# Mutating a minibinder against an AsnC family regulator

The target is an AsnC family transcriptional regulator from the Terrabacteria group. The site on it combines a helix bearing both acidic and hydrophobic side chains with nearby loops and the edge of a strand.

Target sequence: MFDSVDQQILRILREQGRASHARIAKAVGLSAPAVGERIRKLEQAGVITGYRAVLSPEALGLGICAFVSIAPQPRNPGANLVETLSTLPEIEELHAVAGPYGYIAKVRVTTPEALDAFLDRLWVLDGVERTETTMVLRTSVERPMYLPFNDEAPSA

Starting sequence of the 67-residue helical binder: SDQEDKDRIAELARAGGEDDRREAVELLIKLRRRGSVSFRQGMRYAKKYAPDDDVRRAIVKEVREKL

The two are predicted to dock like this:
Amino acid sequence: MFDSVDQQILRILREQGRASHARIAKAVGLSAPAVGERIRKLEQAGVITGYRAVLSPEALGLGICAFVSIAPQPRNPGANLVETLSTLPEIEELHAVAGPYGYIAKVRVTTPEALDAFLDRLWVLDGVERTETTMVLRTSVERPMYLPFNDEAPSA
Amino acid sequence: SDQEDKDRIAELARAGGEDDRREAVELLIKLRRRGSVSFRQGMRYAKKYAPDDDVRRAIVKEVREKL
Repeated sequence: MFDSVDQQILRILREQGRASHARIAKAVGLSAPAVGERIRKLEQAGVITGYRAVLSPEALGLGICAFVSIAPQPRNPGANLVETLSTLPEIEELHAVAGPYGYIAKVRVTTPEALDAFLDRLWVLDGVERTETTMVLRTSVERPMYLPFNDEAPSA
Repeated sequence: SDQEDKDRIAELARAGGEDDRREAVELLIKLRRRGSVSFRQGMRYAKKYAPDDDVRRAIVKEVREKL
């Protein structure tokens, strides 16, 4: 279980991934080297897995978001389907899921025509039997994961 | 019709010879020109009725190369 200082460090980094050790140290009441050591331990433990800029899909012309359910070929489910799908840059997330399809991909493309072409590319993969697509009309909420600490409990 | 072309693709995939696969691929490319729905239905038929992995993979590979 994380102590209160680690929880505060994670709250700050969740919102301000570029926050300096000095800024964090001031906020949590530690020295900058002490914060640096705690962050290093959180990274080594795999709690902090990386730092990335959060980018706007709209600003980059990726105006279409869709969820594509993918059913693998049943006679030869192919050990390589996940590997092959992982090479497709349009796939932002790929999940193994319960249910009749088995996989769901979050996909971003530029246009409806690009989505259609991407789906054709899925259908010429040996390991893909069929797909079903749900196009996103509007994203009302998209945010960093909830922190399961007492004062970060999700609101309704 | 699209159904006639799909039925022919199924027949050719089942037969599985080199000339049969080549003709199936040409029909799949023809369906692609009509639209993505026809194309995907044709691909489903080819994959379903191919008798083994070698025939299925050969058809899929050649279609992919021609797209």

All structures and binding outcomes here come from computation, and none has been measured. Each mutant is compared with the parent sequence, meaning the best design so far. In what follows, residues numbered up to 67 are the binder's, and higher numbers are the target's.

## Around the target's helix and flanking loops

How do R32->Y and R64->N alter the way the binder recognises the target? Predicted recognition worsens sharply. In the parent, R32 forms a salt bridge with target D120, while R64 rests against V124 and hydrogen-bonds to its backbone. The mutant has no reliable bound position. Losing positive charge beside an acidic site is a plausible cause, but the two mutations cannot be judged separately.

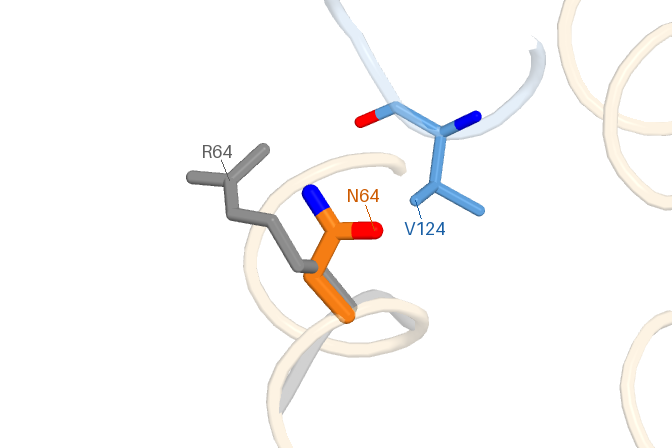
R64->N near target V124, overlaid on the parent's pose, with the old side chain gray, the new one orange and the target blue. Only one of the repeated predictions is pictured each time, with dashes for its possible hydrogen bonds; the text follows the consensus of the predictions, so the two can differ.

Do F39->E, R44->E, D53->V and R56->K improve binding? No, they make predicted binding much worse. Binder F39 lies against target D120 and V124, and R56 pairs with D126, whereas R44 only grazes W123 and D53 has no steady contact. No convincing complex emerges for the mutant. The new glutamates may be repelled by the acidic helix, and one also replaces a ring that covers V124.

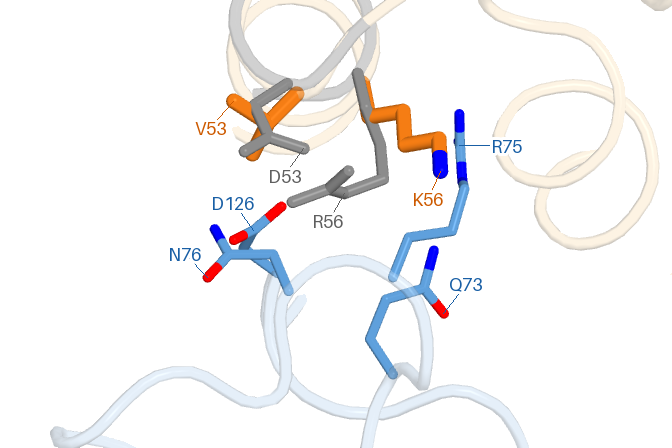
R56->K and D53->V on the parent's pose, with target Q73, R75, N76 and D126.

How should the mutant with K47->F, K48->A, A50->S and L67->M rank against the parent sequence? Far below it in predicted binding, with no settled position on the target. Binder K47 hydrogen-bonds to the backbone of target W123, L125 and V128, which a phenylalanine side chain cannot do. That loss is a likely contributor, although the contacts of K48 and A50 with R75, and of L67 with V124, may also be disturbed.

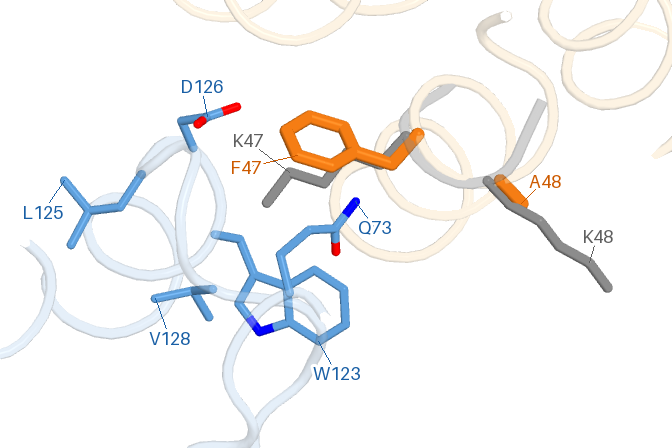
K47->F and K48->A on the parent's pose, with target Q73, W123, L125, D126 and V128.

What happens to predicted affinity with R40->Y and R56->N? It falls steeply. Binder R40 forms salt bridges with target D116 and D120 and lies along L119 and W123, so both its charge and its length are put to use. R56 pairs with D126. Neutral replacements cannot keep these salt bridges, which may be why the mutant docks so uncertainly.

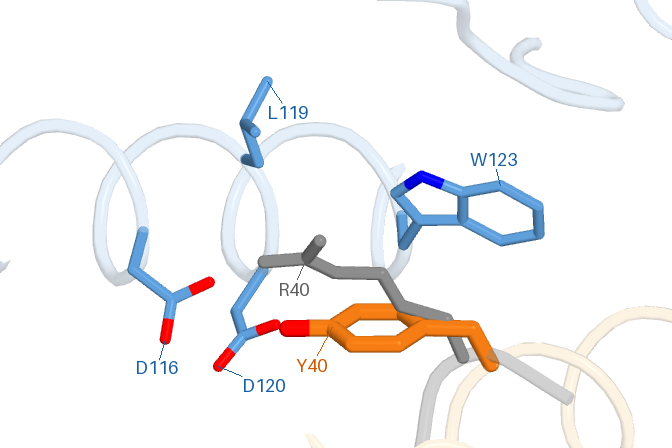
R40->Y on the parent's pose, with target D116, L119, D120 and W123.

Do R32->Q, R40->F, K47->R and D52->N compromise recognition? Yes, predicted recognition suffers badly, and no clear binding mode remains. Both arginines that pair with target D120 are gone. Position 47 stays positive, though arginine may fit the target backbone differently from lysine, and D52 only brushes R75 in the parent. The lost salt bridges are the simplest explanation, but no mutation is isolated.

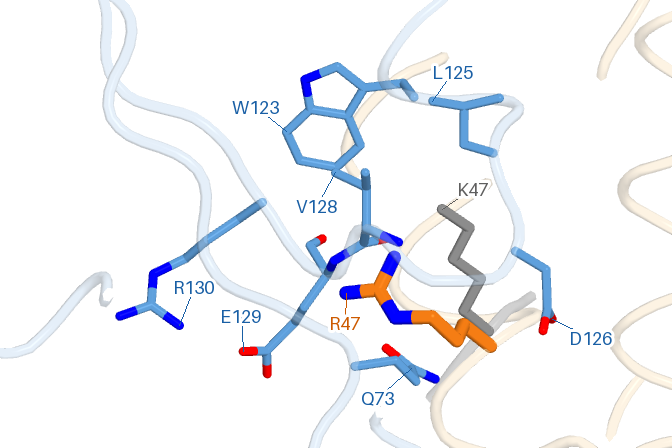
K47->R on the parent's pose, with target residues including W123, L125, D126 and V128.

Does A50->F make the binder stickier? No, it is predicted to be far less sticky. Binder A50 sits in a loop and hydrogen-bonds to target R75 through its backbone. Phenylalanine has the same backbone, yet the mutant cannot be placed reliably, so that contact alone does not explain the result. The bulky ring may distort the loop or the binder's own packing.

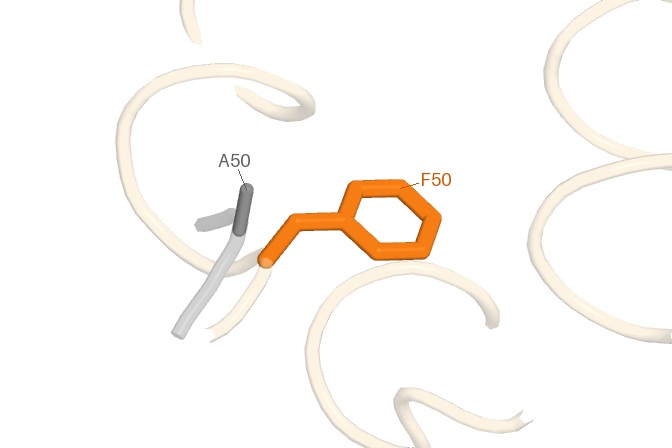
A50->F on the parent's pose, with no target residue close enough to draw.

## The binder's second and third helices

How does I29->L alter recognition of the target? Predicted recognition is essentially unchanged, and the parent is kept. Neither side chain makes steady contact with the target from this spot in the second helix. Elsewhere, K47 gains contact with target Q73, while R32 loses its packing against D120 but keeps the salt bridge.

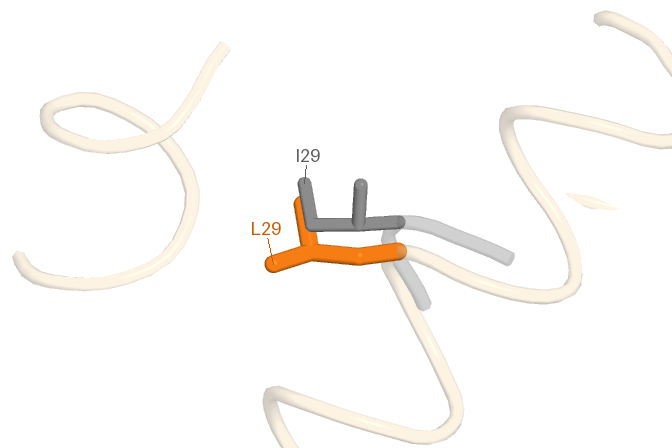
I29->L, with no target residue close enough to draw.

Do R32->S and K48->L improve binding? No, predicted binding is much worse, and the bound arrangement becomes uncertain. Serine cannot reproduce the salt bridge from R32 to target D120, whereas K48 has only a glancing contact with R75 to lose. Every mutant lacking R32 so far fares badly, which suggests the bridge matters, although each carries other mutations too.

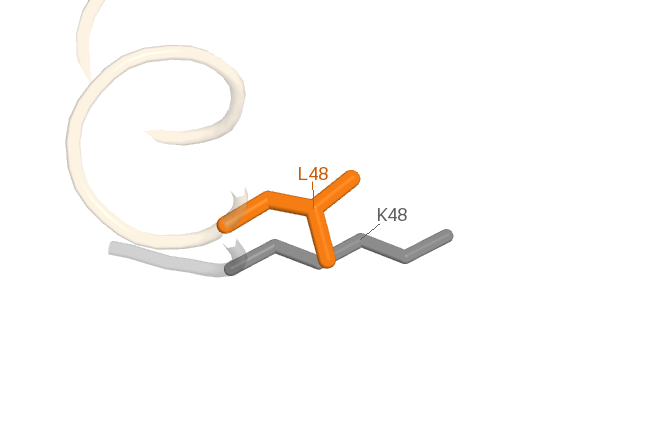
K48->L, with no target residue close enough to draw.

Where does the mutant with S36->A and R57->W rank? Far below the parent in predicted binding, with no dependable fit to the target. Alanine lacks the hydroxyl with which S36 can hydrogen-bond to target D116 and D120. In the fourth helix, tryptophan cannot replace the salt bridge from R57 to D126. Either loss, or both, could be responsible.

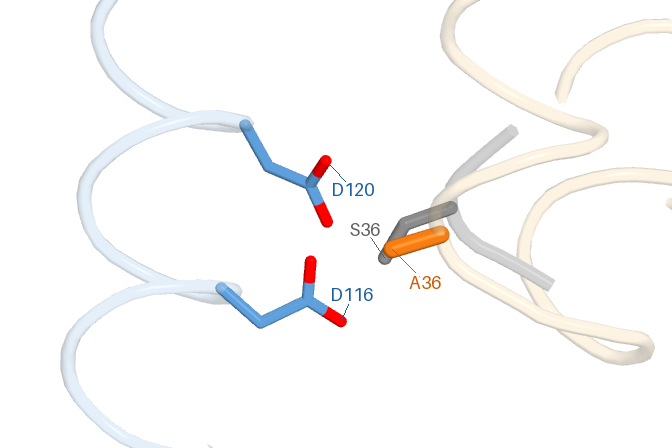
S36->A beside target D116 and D120.

How does predicted affinity change with R44->Y? It rises. In the third helix, R44 only skims target W123, whereas Y44 settles against E129 on the strand, and K47 gains contact with Q73. Arginine might seem the natural partner for a glutamate, but the broad, rigid ring appears to fit this surface better. The mutant becomes the parent sequence.

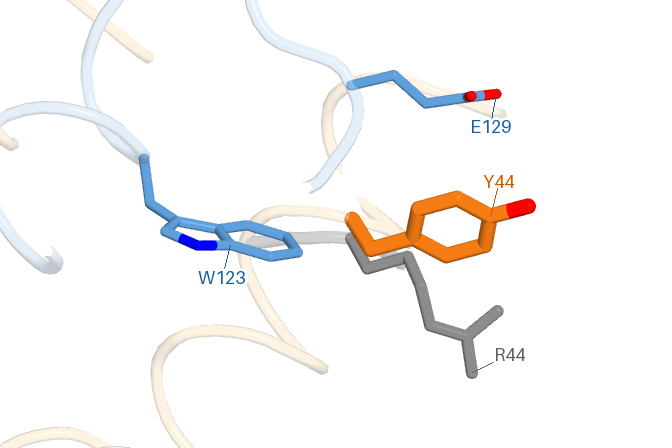
R44->Y beside target W123 and E129.

## The binder's third and fourth helices

Do D53->I and V60->T compromise recognition? No, predicted recognition improves. Where D53 has no steady contact, I53 nestles against target R75 and P77. T60 keeps the contact that V60 makes with D126 but gives up V124 and L125. Nearby, R56 gains a hydrogen bond to the R75 backbone, and R57 gains bonds to N76 and the P77 backbone. The fourth helix seems to engage this target loop more closely, though neither mutation can take sole credit. Both are carried forward.

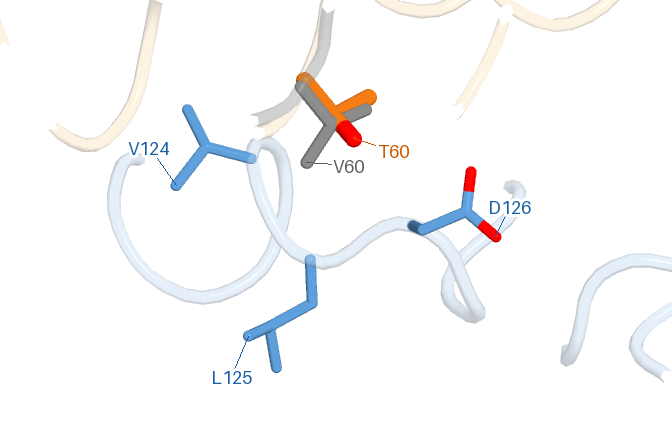
V60->T beside target V124, L125 and D126.

Do K48->Q and V63->A make the binder stickier? No, it is predicted to be much less sticky, and its placement becomes unreliable. In the current parent, K48 has no steady target contact and V63 scarcely reaches V124. The contacts do not explain so large a drop.

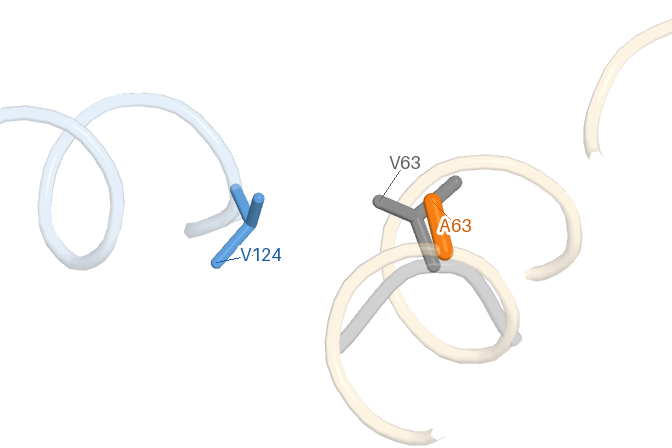
V63->A on the parent's pose, near target V124.

How do F39->A and Y44->H alter recognition? Predicted recognition worsens greatly, leaving no well-defined complex. Alanine removes the ring that covers target D120 and V124, and histidine offers E129 a smaller ring than tyrosine does. Reduced packing along the third helix is a reasonable inference, but the share of each mutation is unknown.

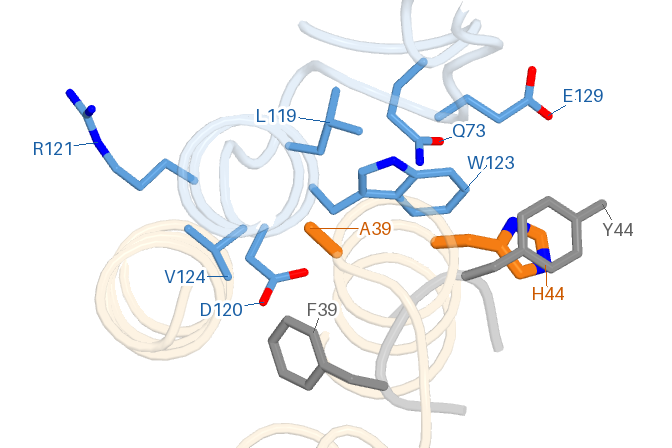
Y44->H and F39->A on the parent's pose, with target residues including D120, W123, V124 and E129.

Do E26->D, Y45->R, P51->K and L67->I improve binding? Yes, predicted binding improves, and all four enter the parent sequence. Positions 26, 45 and 51 have no steady target contact before or after, and the terminal I67 leans on V124 just as L67 does. The contacts do not account for the gain, though added positive charge might suit the acidic site from a distance.

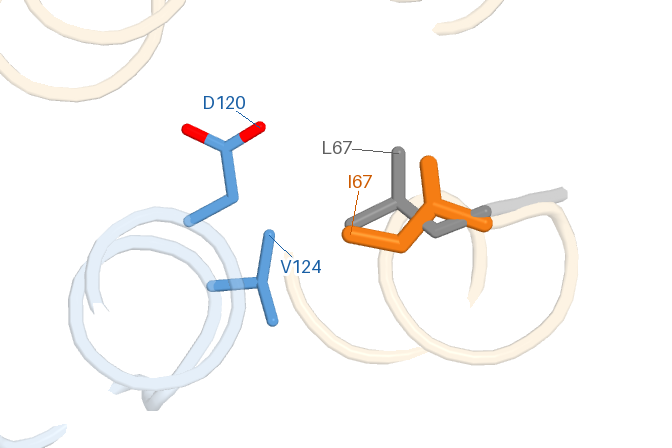
L67->I near target D120 and V124.

How should the Y44->N mutant rank against the parent? Below it in predicted binding, so Y44 stays. The short asparagine only grazes target W123 and E129, and neighbouring M43 loses its packing against W123. Since both arginine and asparagine trail tyrosine in single mutations, a large ring seems to be useful here.

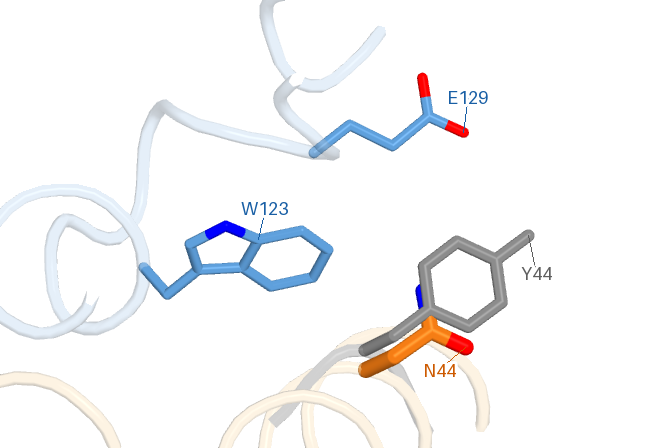
Y44->N beside target W123 and E129.

What does R64->K do to predicted affinity? It holds about steady, and the parent is retained. Lysine still lies against target V124 but loses the hydrogen bond to its backbone, and R56 loses its packing against D126. That hydrogen bond therefore looks dispensable, at least while a long, positive side chain remains.

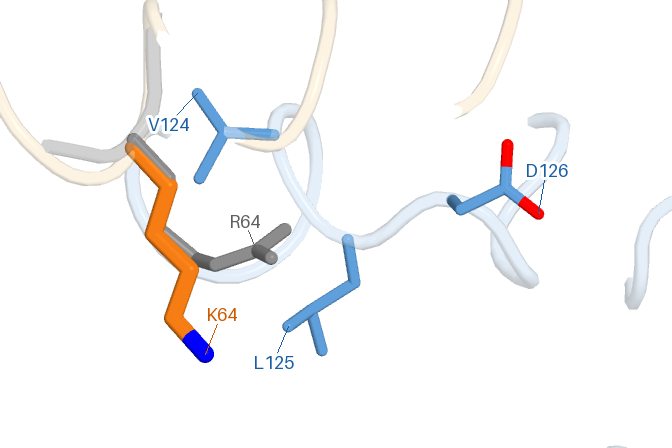
R64->K near target V124, L125 and D126.

## The whole interface

The best design carries E26->D, R44->Y, Y45->R, P51->K, D53->I, V60->T and L67->I, and is predicted to bind far better than the starting design.

Its sequence: SDQEDKDRIAELARAGGEDDRREAVDLLIKLRRRGSVSFRQGMYRAKKYAKDIDVRRAITKEVREKI

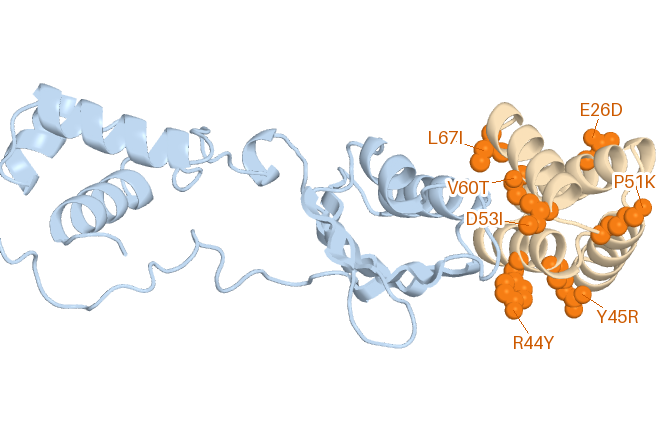
The final complex, with the target pale blue, the binder pale orange and side chains that differ from the start as orange spheres.

What does this target want from a binder? The predictions favor positive side chains facing its aspartates: R32 and R40 at D120, R40 at D116, and R56 and R57 at D126. Hydrogen-bond donors complete this polar network, with S36 reaching D116 and K47 reaching the backbone of W123, L125 and V128. Hydrophobic F39, M43 and I67 cover the patch formed by W123 and V124. Support for these roles comes from modelled contacts and combined mutations, so their individual weights are uncertain.

Single mutations support tyrosine at 44, against E129, and allow either arginine or lysine at 64. Isoleucine at 53 together with threonine at 60 is favored beside the target's loops. The predictions argue against removing the salt bridges, adding acidic residues opposite the acidic helix, shrinking the aromatic side chains at 39 and 44, or putting a bulky ring at loop position 50.